User: The target is a Dabb family protein from Bacteroidota: MVIFNLPYQEGSVEARTFLEDGTRILTAIPVVRNFQAFKQVSKKNDFQYGFSMVFANQDDYDIYNQHPDHVAFVQERWLKEVTDFLEIDLNRHH

The starting nanobody, numbered sequentially like the target: QVQLVETGGGLVQPGGSLRLSCTASGFTYGNSIMTWYRQAPGKQRELVAVILASLGISNYTDSVRGRFTISRDNTKNMVYLQMNSLKPEDTAVYYCNVRRLDSWGQGTQVTVSS

Co-folded model of the target and the binder:
């Protein structure tokens, strides 16, 4: 899961386009499961948005990280538009 | 307390090479966006290169693409800027930064002159 900020006003075309493009591009990657995009509702931190996805195992997460469409999204969108982010990667607790 | 220290600047001739290093103390992130900026006298600070620390995925401003390479070493908590085919217009003070933080080091002077 990643929570992040954009430099755009909330509700702007630019912010919506980023969320829609991220959803479309990242959901198309076969190892990505249950992709969701979120708007922040908590007042306890300053992050505006979130992306959530699930992987079957560590190998699938590594495939995702190296996938050409993910690499291209990072190079052309994430590194250009995201102002701050925090990634949280979790396994189920036994 | 994050502290950023840039090193490796100097005087070189056009077409020369330099390697800049950035040491960050008080901070260890696999989830950071690391940047190099530069500022020439009388000009605004401009972005040069950016890297996603966790994956090593990078991008560049057009004027340096193909000449400069940003990289990192997670084990040493270091970020580098390899500058090849240097031009007089690359003359500036170079700064590293973490996009999440609003802290700046002293920078390192790069001067490209014949």
């Amino acid at each position: 899961m990643v929570i992040f900020n954009l430099p755009y006003q909330e509700g702007s075309v630019e912010a919506r386009t980023f969320l829609e493009d991220g959803t479309r591009i990242l959901t198309a990657i076969p190892v990505v499961r249950n992709f969701q995009a979120f708007k922040q509702v908590s007042k306890k931190n300053d992050f505006q948005y979130g992306f959530s996805m699930v992987f079957a195992n560590q190998d699938d997460y590594d495939i995702y990280n190296q996938h050409p469409d993910h690499v291209a999204f990072v190079q052309e969108r994430w590194l250009k538009e995201v102002t701050d982010f925090l990634e949280i990667d979790l396994n189920r607790h036994h | 307390q994050v502290q950023l220290v840039e090193t490796g600047g100097g005087l070189v001739q056009p077409g020369g090479s330099l390697r800049l290093s950035c040491t960050a103390s008080g901070f260890t992130y696999g989830n950071s966006i690391m940047t190099w900026y530069r500022q020439a006298p009388g000009k605004q600070r401009e972005l040069v290169a950016v890297i996603l620390a966790s994956l090593g995925i990078s991008n560049y401003t057009d004027s340096v693409r193909g000449r400069f390479t940003i990289s990192r070493d997670n084990t040493k908590n270091m970020v580098y800027l390899q500058m090849n085919s240097l031009k007089p217009e690359d003359t500036a003070v170079y700064y590293c930064n973490v996009r999440r933080l609003d802290s700046w080091g002293q920078g390192t002077q790069v001067t490209v002159s014949s």

Expert: Every structure and outcome here is a computed prediction, with no measured affinity behind it.

User: The first variant puts isoleucine in place of the binder's Leu52 and leucine in place of Arg100. Leu52 packs against the target's Val74 and Phe85, and Arg100 forms a salt bridge with its Asp84. What happens?

Expert: Predicted affinity falls sharply, and no reliable pose emerges. Leucine cannot keep the salt bridge, and isoleucine branches nearer the backbone, which may spoil the fit. The starting design remains the running best.

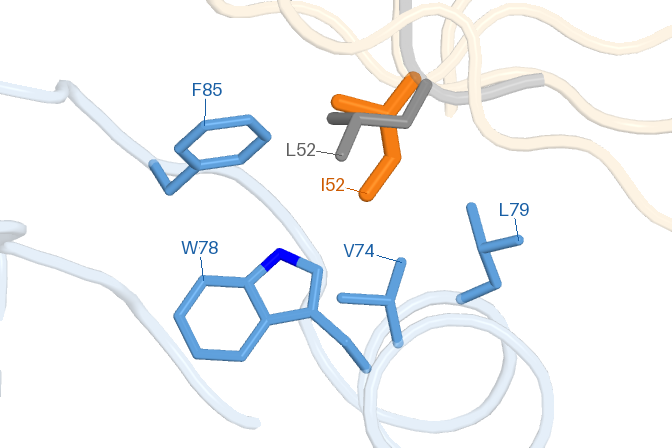
Isoleucine in place of Leu52 near target Val74, Trp78, Leu79 and Phe85, with the old side chain gray, the new one orange and the target blue. Only one of the repeated predictions is pictured each time, with dashes for its possible hydrogen bonds; the text goes by what most predictions agree on, which may be fewer bonds.

User: What about threonine in place of Ser32, which grazes the target's Phe85, and tyrosine in place of Leu52, which rests on Val74 and Phe85?

Expert: Computed binding goes down a long way. Tyr52 keeps those partners, adds the target's Trp78 and hydrogen-bonds to its Glu87. Thr32 still only grazes Phe85, and the binder's Asn31 stops packing there. The larger ring may displace its neighbours despite gaining contacts.

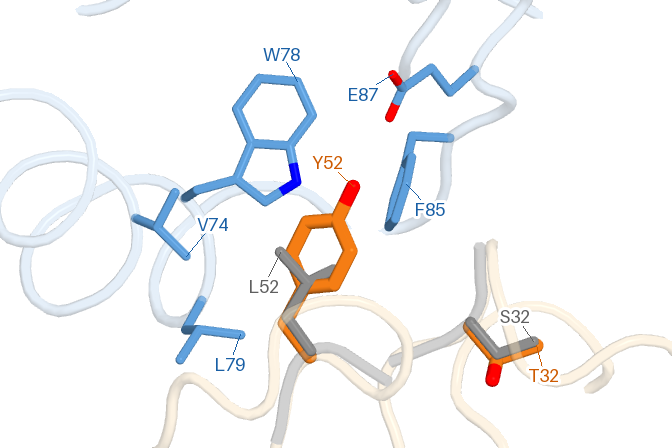
Tyrosine in place of Leu52 and threonine in place of Ser32, with target Val74, Trp78, Phe85 and Glu87.

User: Next come tyrosine in place of Ile33 and serine in place of Arg99. Ile33 lies against the target's Leu79 and Phe85. Arg99 hydrogen-bonds to the backbone of its Leu79 and Val82 and touches Thr83.

Expert: Predicted affinity falls steeply. Tyr33 adds hydrogen bonds to the target's Trp78 and Val82 backbone, but Ser99 makes no lasting contact, probably being too short. The binder's Leu52 also loses Val74, and Arg100 loses Asp84.

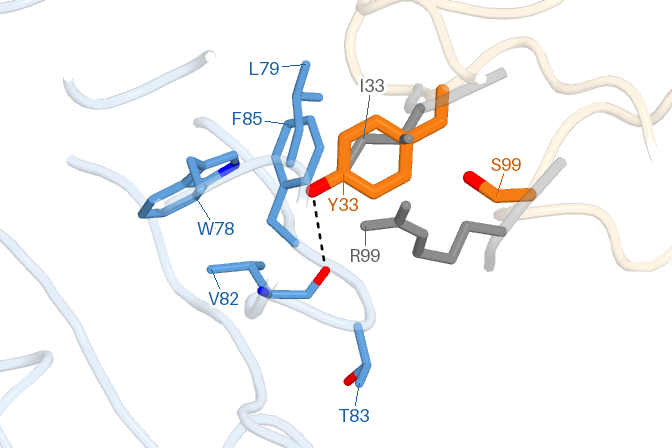
Tyrosine in place of Ile33 and serine in place of Arg99, with target Trp78, Leu79, Val82, Thr83 and Phe85.

User: And glutamate in place of Leu55, with tryptophan in place of Ile57? Leu55 meets the target's Asn65, and Ile57 sits on its helical Val71, Val74 and Gln75.

Expert: Computed binding goes far down, leaving no dependable pose. Tryptophan may be too bulky against the helix, or glutamate's charge may be costly to bury.

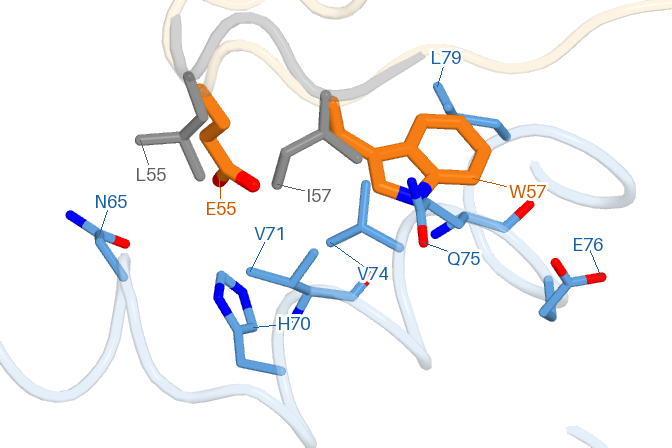
Tryptophan in place of Ile57 and glutamate in place of Leu55, overlaid on the earlier pose near target Asn65, Val71, Val74 and Gln75.

User: Suppose we put tryptophan in place of Arg100, the salt-bridge partner of the target's Asp84, and asparagine in place of Leu101, which has no steady contact.

Expert: Predicted affinity rises, making this the running best. Trp100 packs against Asp84, Asn101 stays off the target, and the binder's Asn31 no longer packs on Phe85. A broad ring may cover this strand well enough to outweigh an exposed salt bridge, though Asn101 could contribute indirectly.

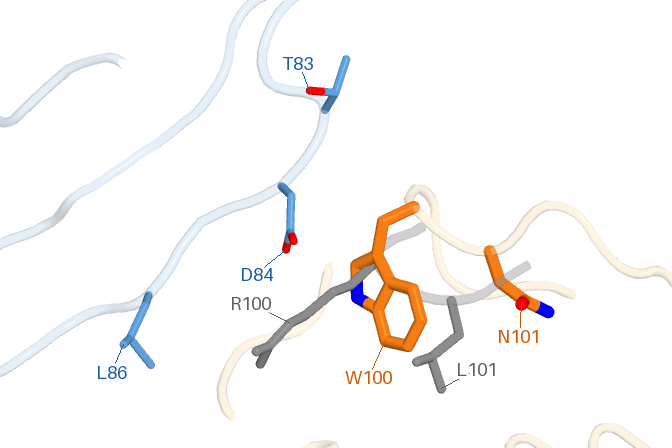
Tryptophan in place of Arg100 and asparagine in place of Leu101, with target Thr83, Asp84 and Leu86.

User: From there, what about tryptophan in place of Val50 and valine in place of Ile51? Val50 presses on the target's Leu79, which Ile51 merely brushes.

Expert: There is a large fall in predicted affinity, with no trustworthy pose. The space beside Leu79 may be too small for tryptophan, although shortening Ile51 could also unsettle the loop.

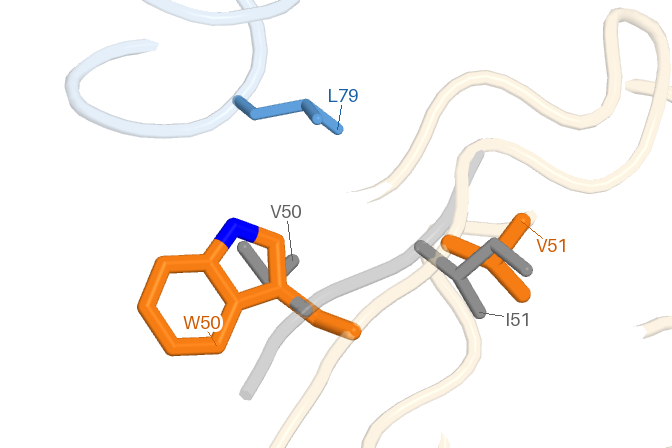
Tryptophan in place of Val50 and valine in place of Ile51, near target Leu79.

User: Now take serine in place of Gly30 and glycine in place of Asn31. Gly30 has no stable contact, and Asn31 skims the target's Phe85, Leu86 and Glu87.

Expert: Computed binding goes up, and both replacements join the running best. Ser30 makes no steady contact, and Gly31 only skims Phe85. The contacts do not explain the gain; moving the flexible glycine may let CDR1 settle more comfortably.

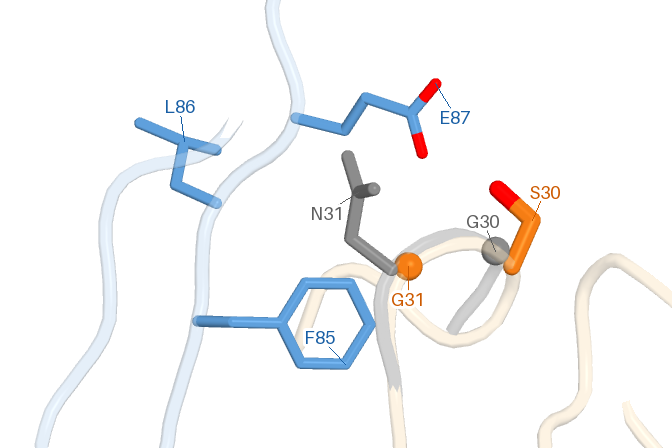
Glycine in place of Asn31 and serine in place of Gly30, with target Phe85, Leu86 and Glu87.

User: How does phenylalanine in place of Tyr29 fare alongside alanine in place of Ser58? Tyr29 stays off the target, while Ser58 hydrogen-bonds through its backbone to the target's Gln75.

Expert: Predicted affinity falls heavily, and the pose becomes uncertain. Each replacement removes just a hydroxyl, and alanine could still make a backbone bond, so the contacts offer no explanation.

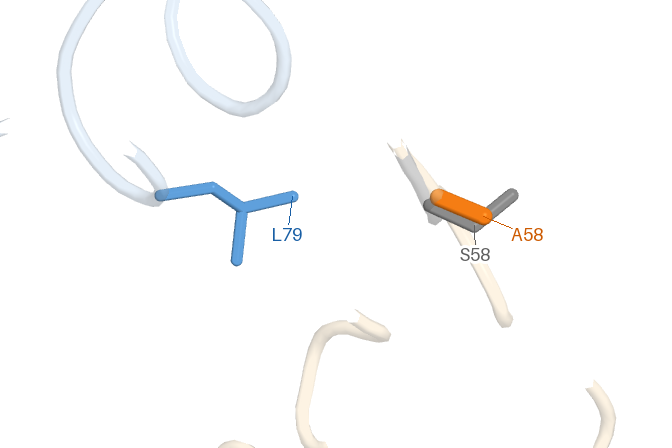
Alanine in place of Ser58, overlaid on the earlier pose near target Leu79.

User: Consider leucine in place of Ile33, which touches the target's Leu79 and Phe85, and lysine in place of Arg99, which binds its backbone and rests on Thr83.

Expert: Computed binding goes down markedly. Leu33 trades the target's Leu79 for Val82, Lys99 keeps the backbone hydrogen bonds but loses Thr83, and the binder's Leu52 leaves Val74. Exact shape seems to matter here, even between chemically similar residues.

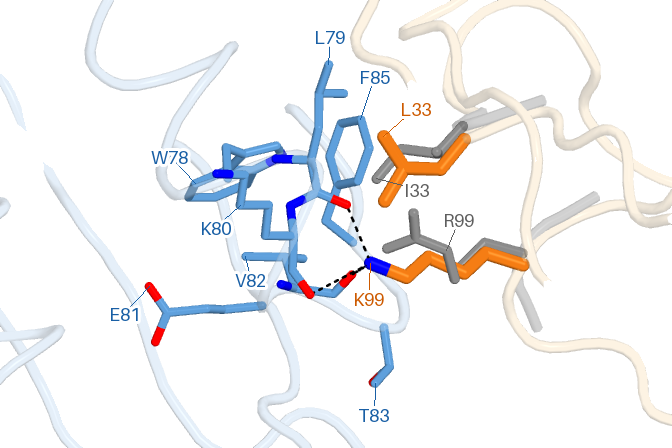
Lysine in place of Arg99 and leucine in place of Ile33, with target Leu79, Val82, Thr83 and Phe85.

User: What if alanine in place of Ser58, whose backbone bonds to the target's Gln75, comes with arginine in place of Trp100, which covers its Asp84?

Expert: Predicted affinity falls. Ala58 keeps the backbone bond, and Arg100 restores the salt bridge. That fits a preference for tryptophan at 100, but alanine may share the cost.

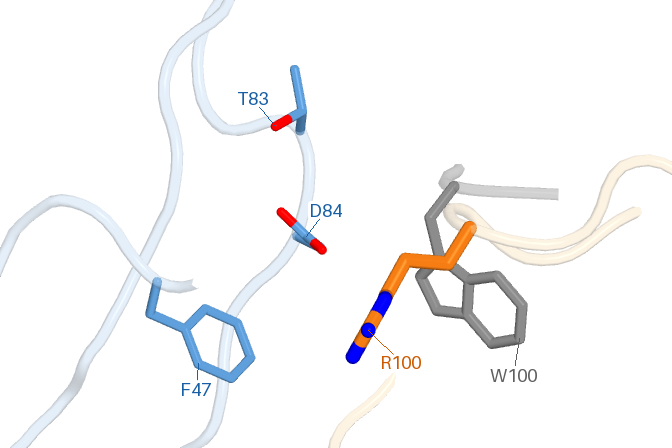
Arginine in place of Trp100, with target Phe47, Thr83 and Asp84.

User: And arginine in place of Trp100, again at the target's Asp84, paired with asparagine in place of Gly31, which brushes its Phe85?

Expert: Computed binding goes down. The salt bridge returns, and Asn31 lightly touches the target's Phe85, Leu86 and Glu87. Both variants that restore arginine trail the running best, suggesting that the ring is worth more than the charge pair, though neither isolates it.

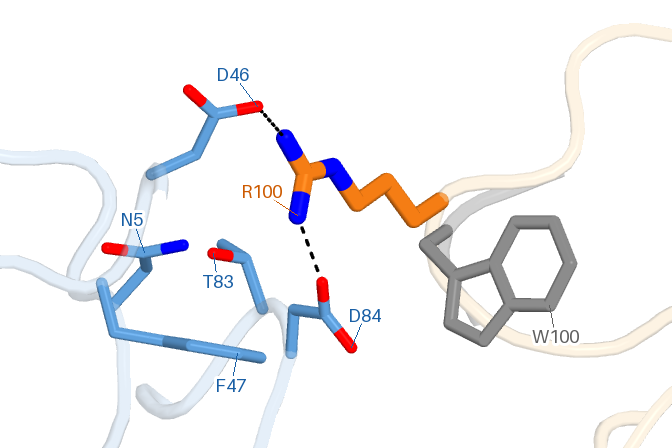
Arginine in place of Trp100, with target Asp46, Phe47, Thr83 and Asp84.

User: Another variant has arginine in place of Gly31, at the edge of the target's Phe85, and asparagine in place of Leu52, which contacts Val74 and Phe85.

Expert: Predicted affinity falls a long way, with no convincing pose. Polar asparagine is probably a poor match for that hydrophobic patch, and arginine may crowd the space beside it.

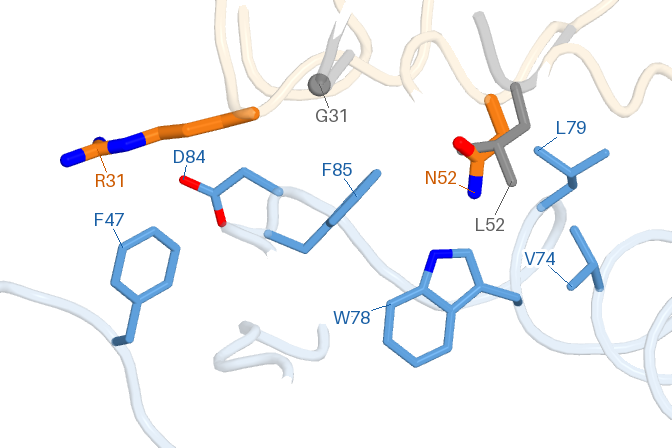
Asparagine in place of Leu52 and arginine in place of Gly31, with target Val74, Trp78, Leu79 and Phe85.

User: What comes of threonine in place of Ile57 and arginine in place of Ser58? Ile57 covers the target's Val71, Val74 and Gln75, and Ser58's backbone bonds to that glutamine.

Expert: Computed binding goes down steeply, and no pose is reliable. Threonine offers the two valines less nonpolar surface, while arginine's bulk may disturb the neighbouring backbone.

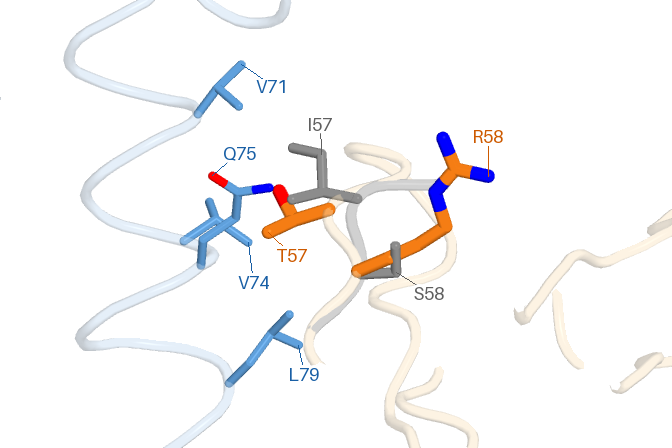
Threonine in place of Ile57 and arginine in place of Ser58, overlaid on the earlier pose near target Val71, Val74 and Gln75.

User: Next is alanine in place of Leu52, which spans the target's Val74 and Phe85, with isoleucine in place of Leu55, which touches its Asn65.

Expert: The fall in predicted affinity is large. Ala52 reaches only Phe85, and Ile55 leaves Asn65 for Phe85 too. The binder's Ile33 shifts from the target's Leu79 to Val82. Alanine probably leaves a gap that this rearrangement fills poorly.

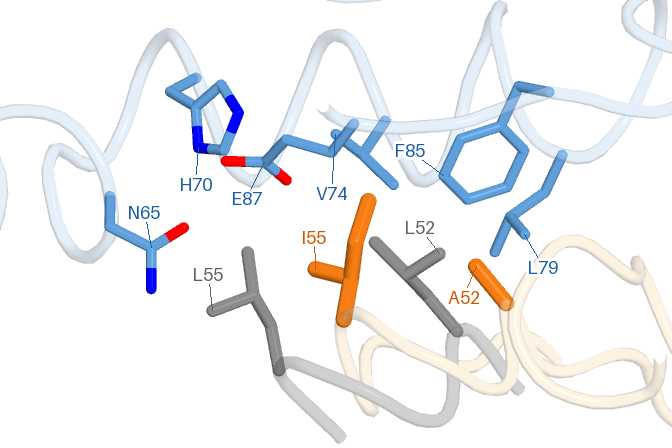
Alanine in place of Leu52 and isoleucine in place of Leu55, with target Asn65, Val74, Leu79 and Phe85.

User: What about phenylalanine in place of Tyr29 and leucine in place of Met34? Neither original residue holds a contact with the target.

Expert: Predicted affinity rises, and this becomes the running best. Neither new residue makes a steady contact either, so the gain may come from internal packing that supports CDR1. Phe29 also appeared in the poorly ranked variant with Ala58, so its effect may depend on its companions.

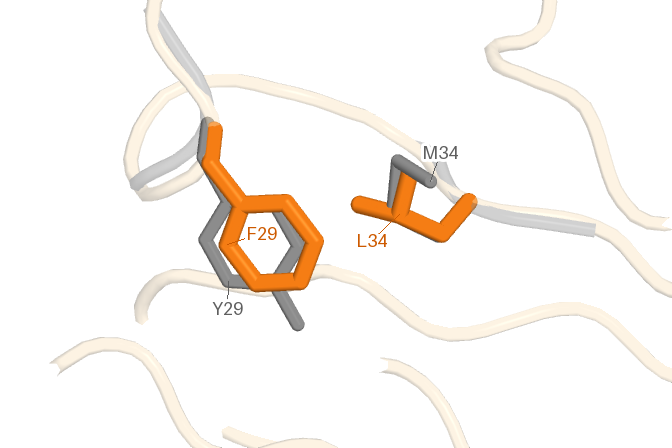
Phenylalanine in place of Tyr29 and leucine in place of Met34, with no target residue near enough to draw.

User: Now consider glutamate in place of Leu52, against the target's Val74 and Phe85, and threonine in place of Ser58, whose backbone bonds to its Gln75.

Expert: Computed binding goes down sharply. Thr58 preserves the bond, while Glu52 loses Val74 and lies against the target's Leu79 and Phe85. Burying a charge among those nonpolar groups is the likely cost.

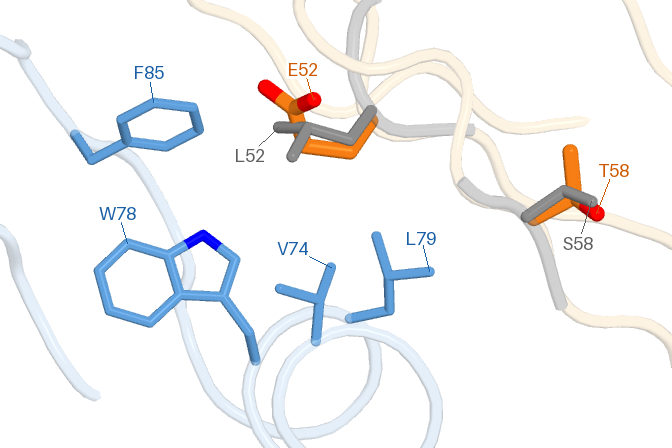
Glutamate in place of Leu52 and threonine in place of Ser58, with target Val74, Trp78, Leu79 and Phe85.

User: How about isoleucine in place of Leu52, on that same patch, and arginine in place of Asn59, which hydrogen-bonds to the backbone of the target's Gln75?

Expert: Predicted affinity falls substantially. Ile52 keeps the target's Val74 and Phe85 and adds Leu79. Arg59 loses the hydrogen bond and lies against its Leu79 and Lys80. Repulsion from that lysine is plausible, though isoleucine also featured in an earlier large loss.

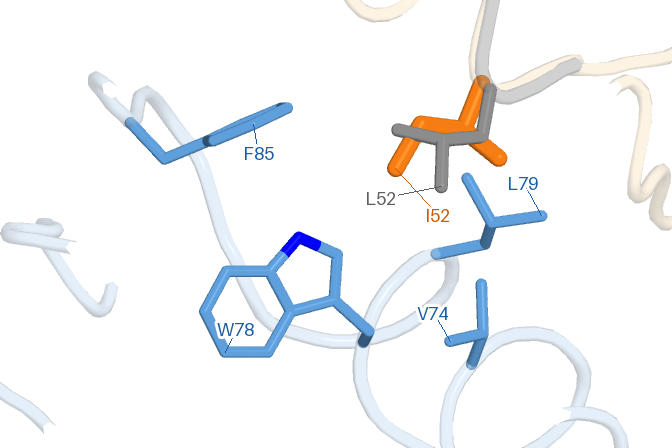
Isoleucine in place of Leu52, with target Val74, Trp78, Leu79 and Phe85.

User: And tyrosine in place of Leu55, beside the target's Asn65, with histidine in place of Arg99, which holds its Leu79 and Val82 backbone and touches Thr83?

Expert: Computed binding goes far down, without a credible pose. Histidine probably cannot reach those backbone groups, and tyrosine may crowd Asn65.

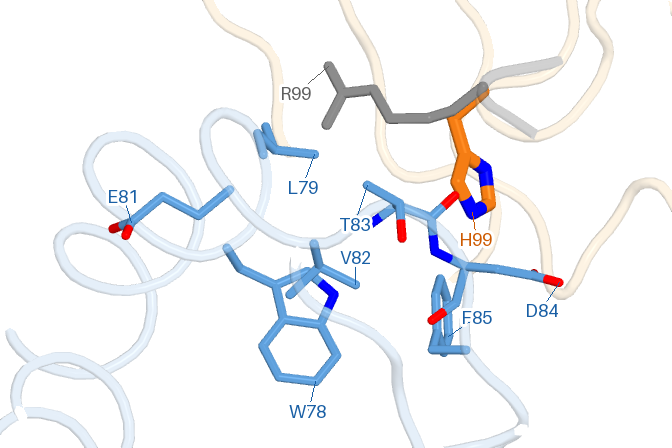
Histidine in place of Arg99, overlaid on the earlier pose near target Leu79, Val82 and Thr83.

User: Which design is best overall?

Expert: The one carrying Phe29, Ser30, Gly31, Leu34, Trp100 and Asn101. Its modelled interface is confident, and its predicted affinity is far above that of the starting design.

Its sequence: QVQLVETGGGLVQPGGSLRLSCTASGFTFSGSILTWYRQAPGKQRELVAVILASLGISNYTDSVRGRFTISRDNTKNMVYLQMNSLKPEDTAVYYCNVRWNDSWGQGTQVTVSS

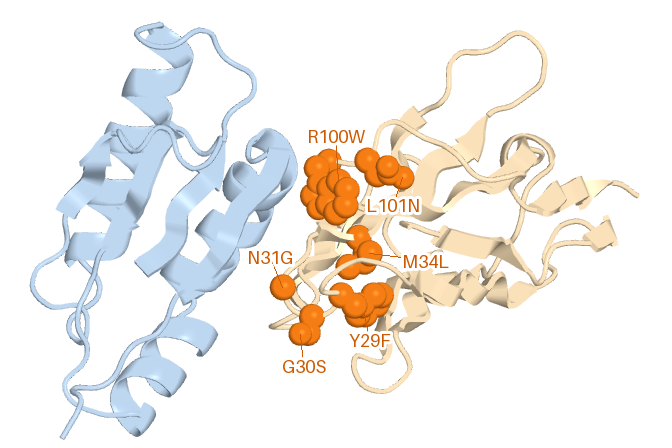
The final complex, with the target pale blue, the binder pale orange and side chains that differ from the start as orange spheres.

User: What does this target want from a binder?

Expert: Replacements came in pairs, so individual preferences are inferences. The predictions favor compact hydrophobic side chains across the target's Val71, Val74, Leu79 and Phe85, supplied by the binder's Ile33, Val50, Leu52 and Ile57, with Leu55 against the target's Asn65. They also favor hydrogen bonds from the binder's Ser58 backbone and Asn59 to the target's Gln75, a long arginine at 99 reaching the target's Leu79 and Val82 backbone, and tryptophan at 100 over its Asp84. Gains came at the rim and in CDR1 residues with little or no contact.

The predictions argue against adding bulk, polarity or charge to the hydrophobic core, shortening Arg99, or putting a positive charge near the target's Lys80. Leu52 is especially worth keeping, since every variant that changed it shows a large fall in predicted affinity.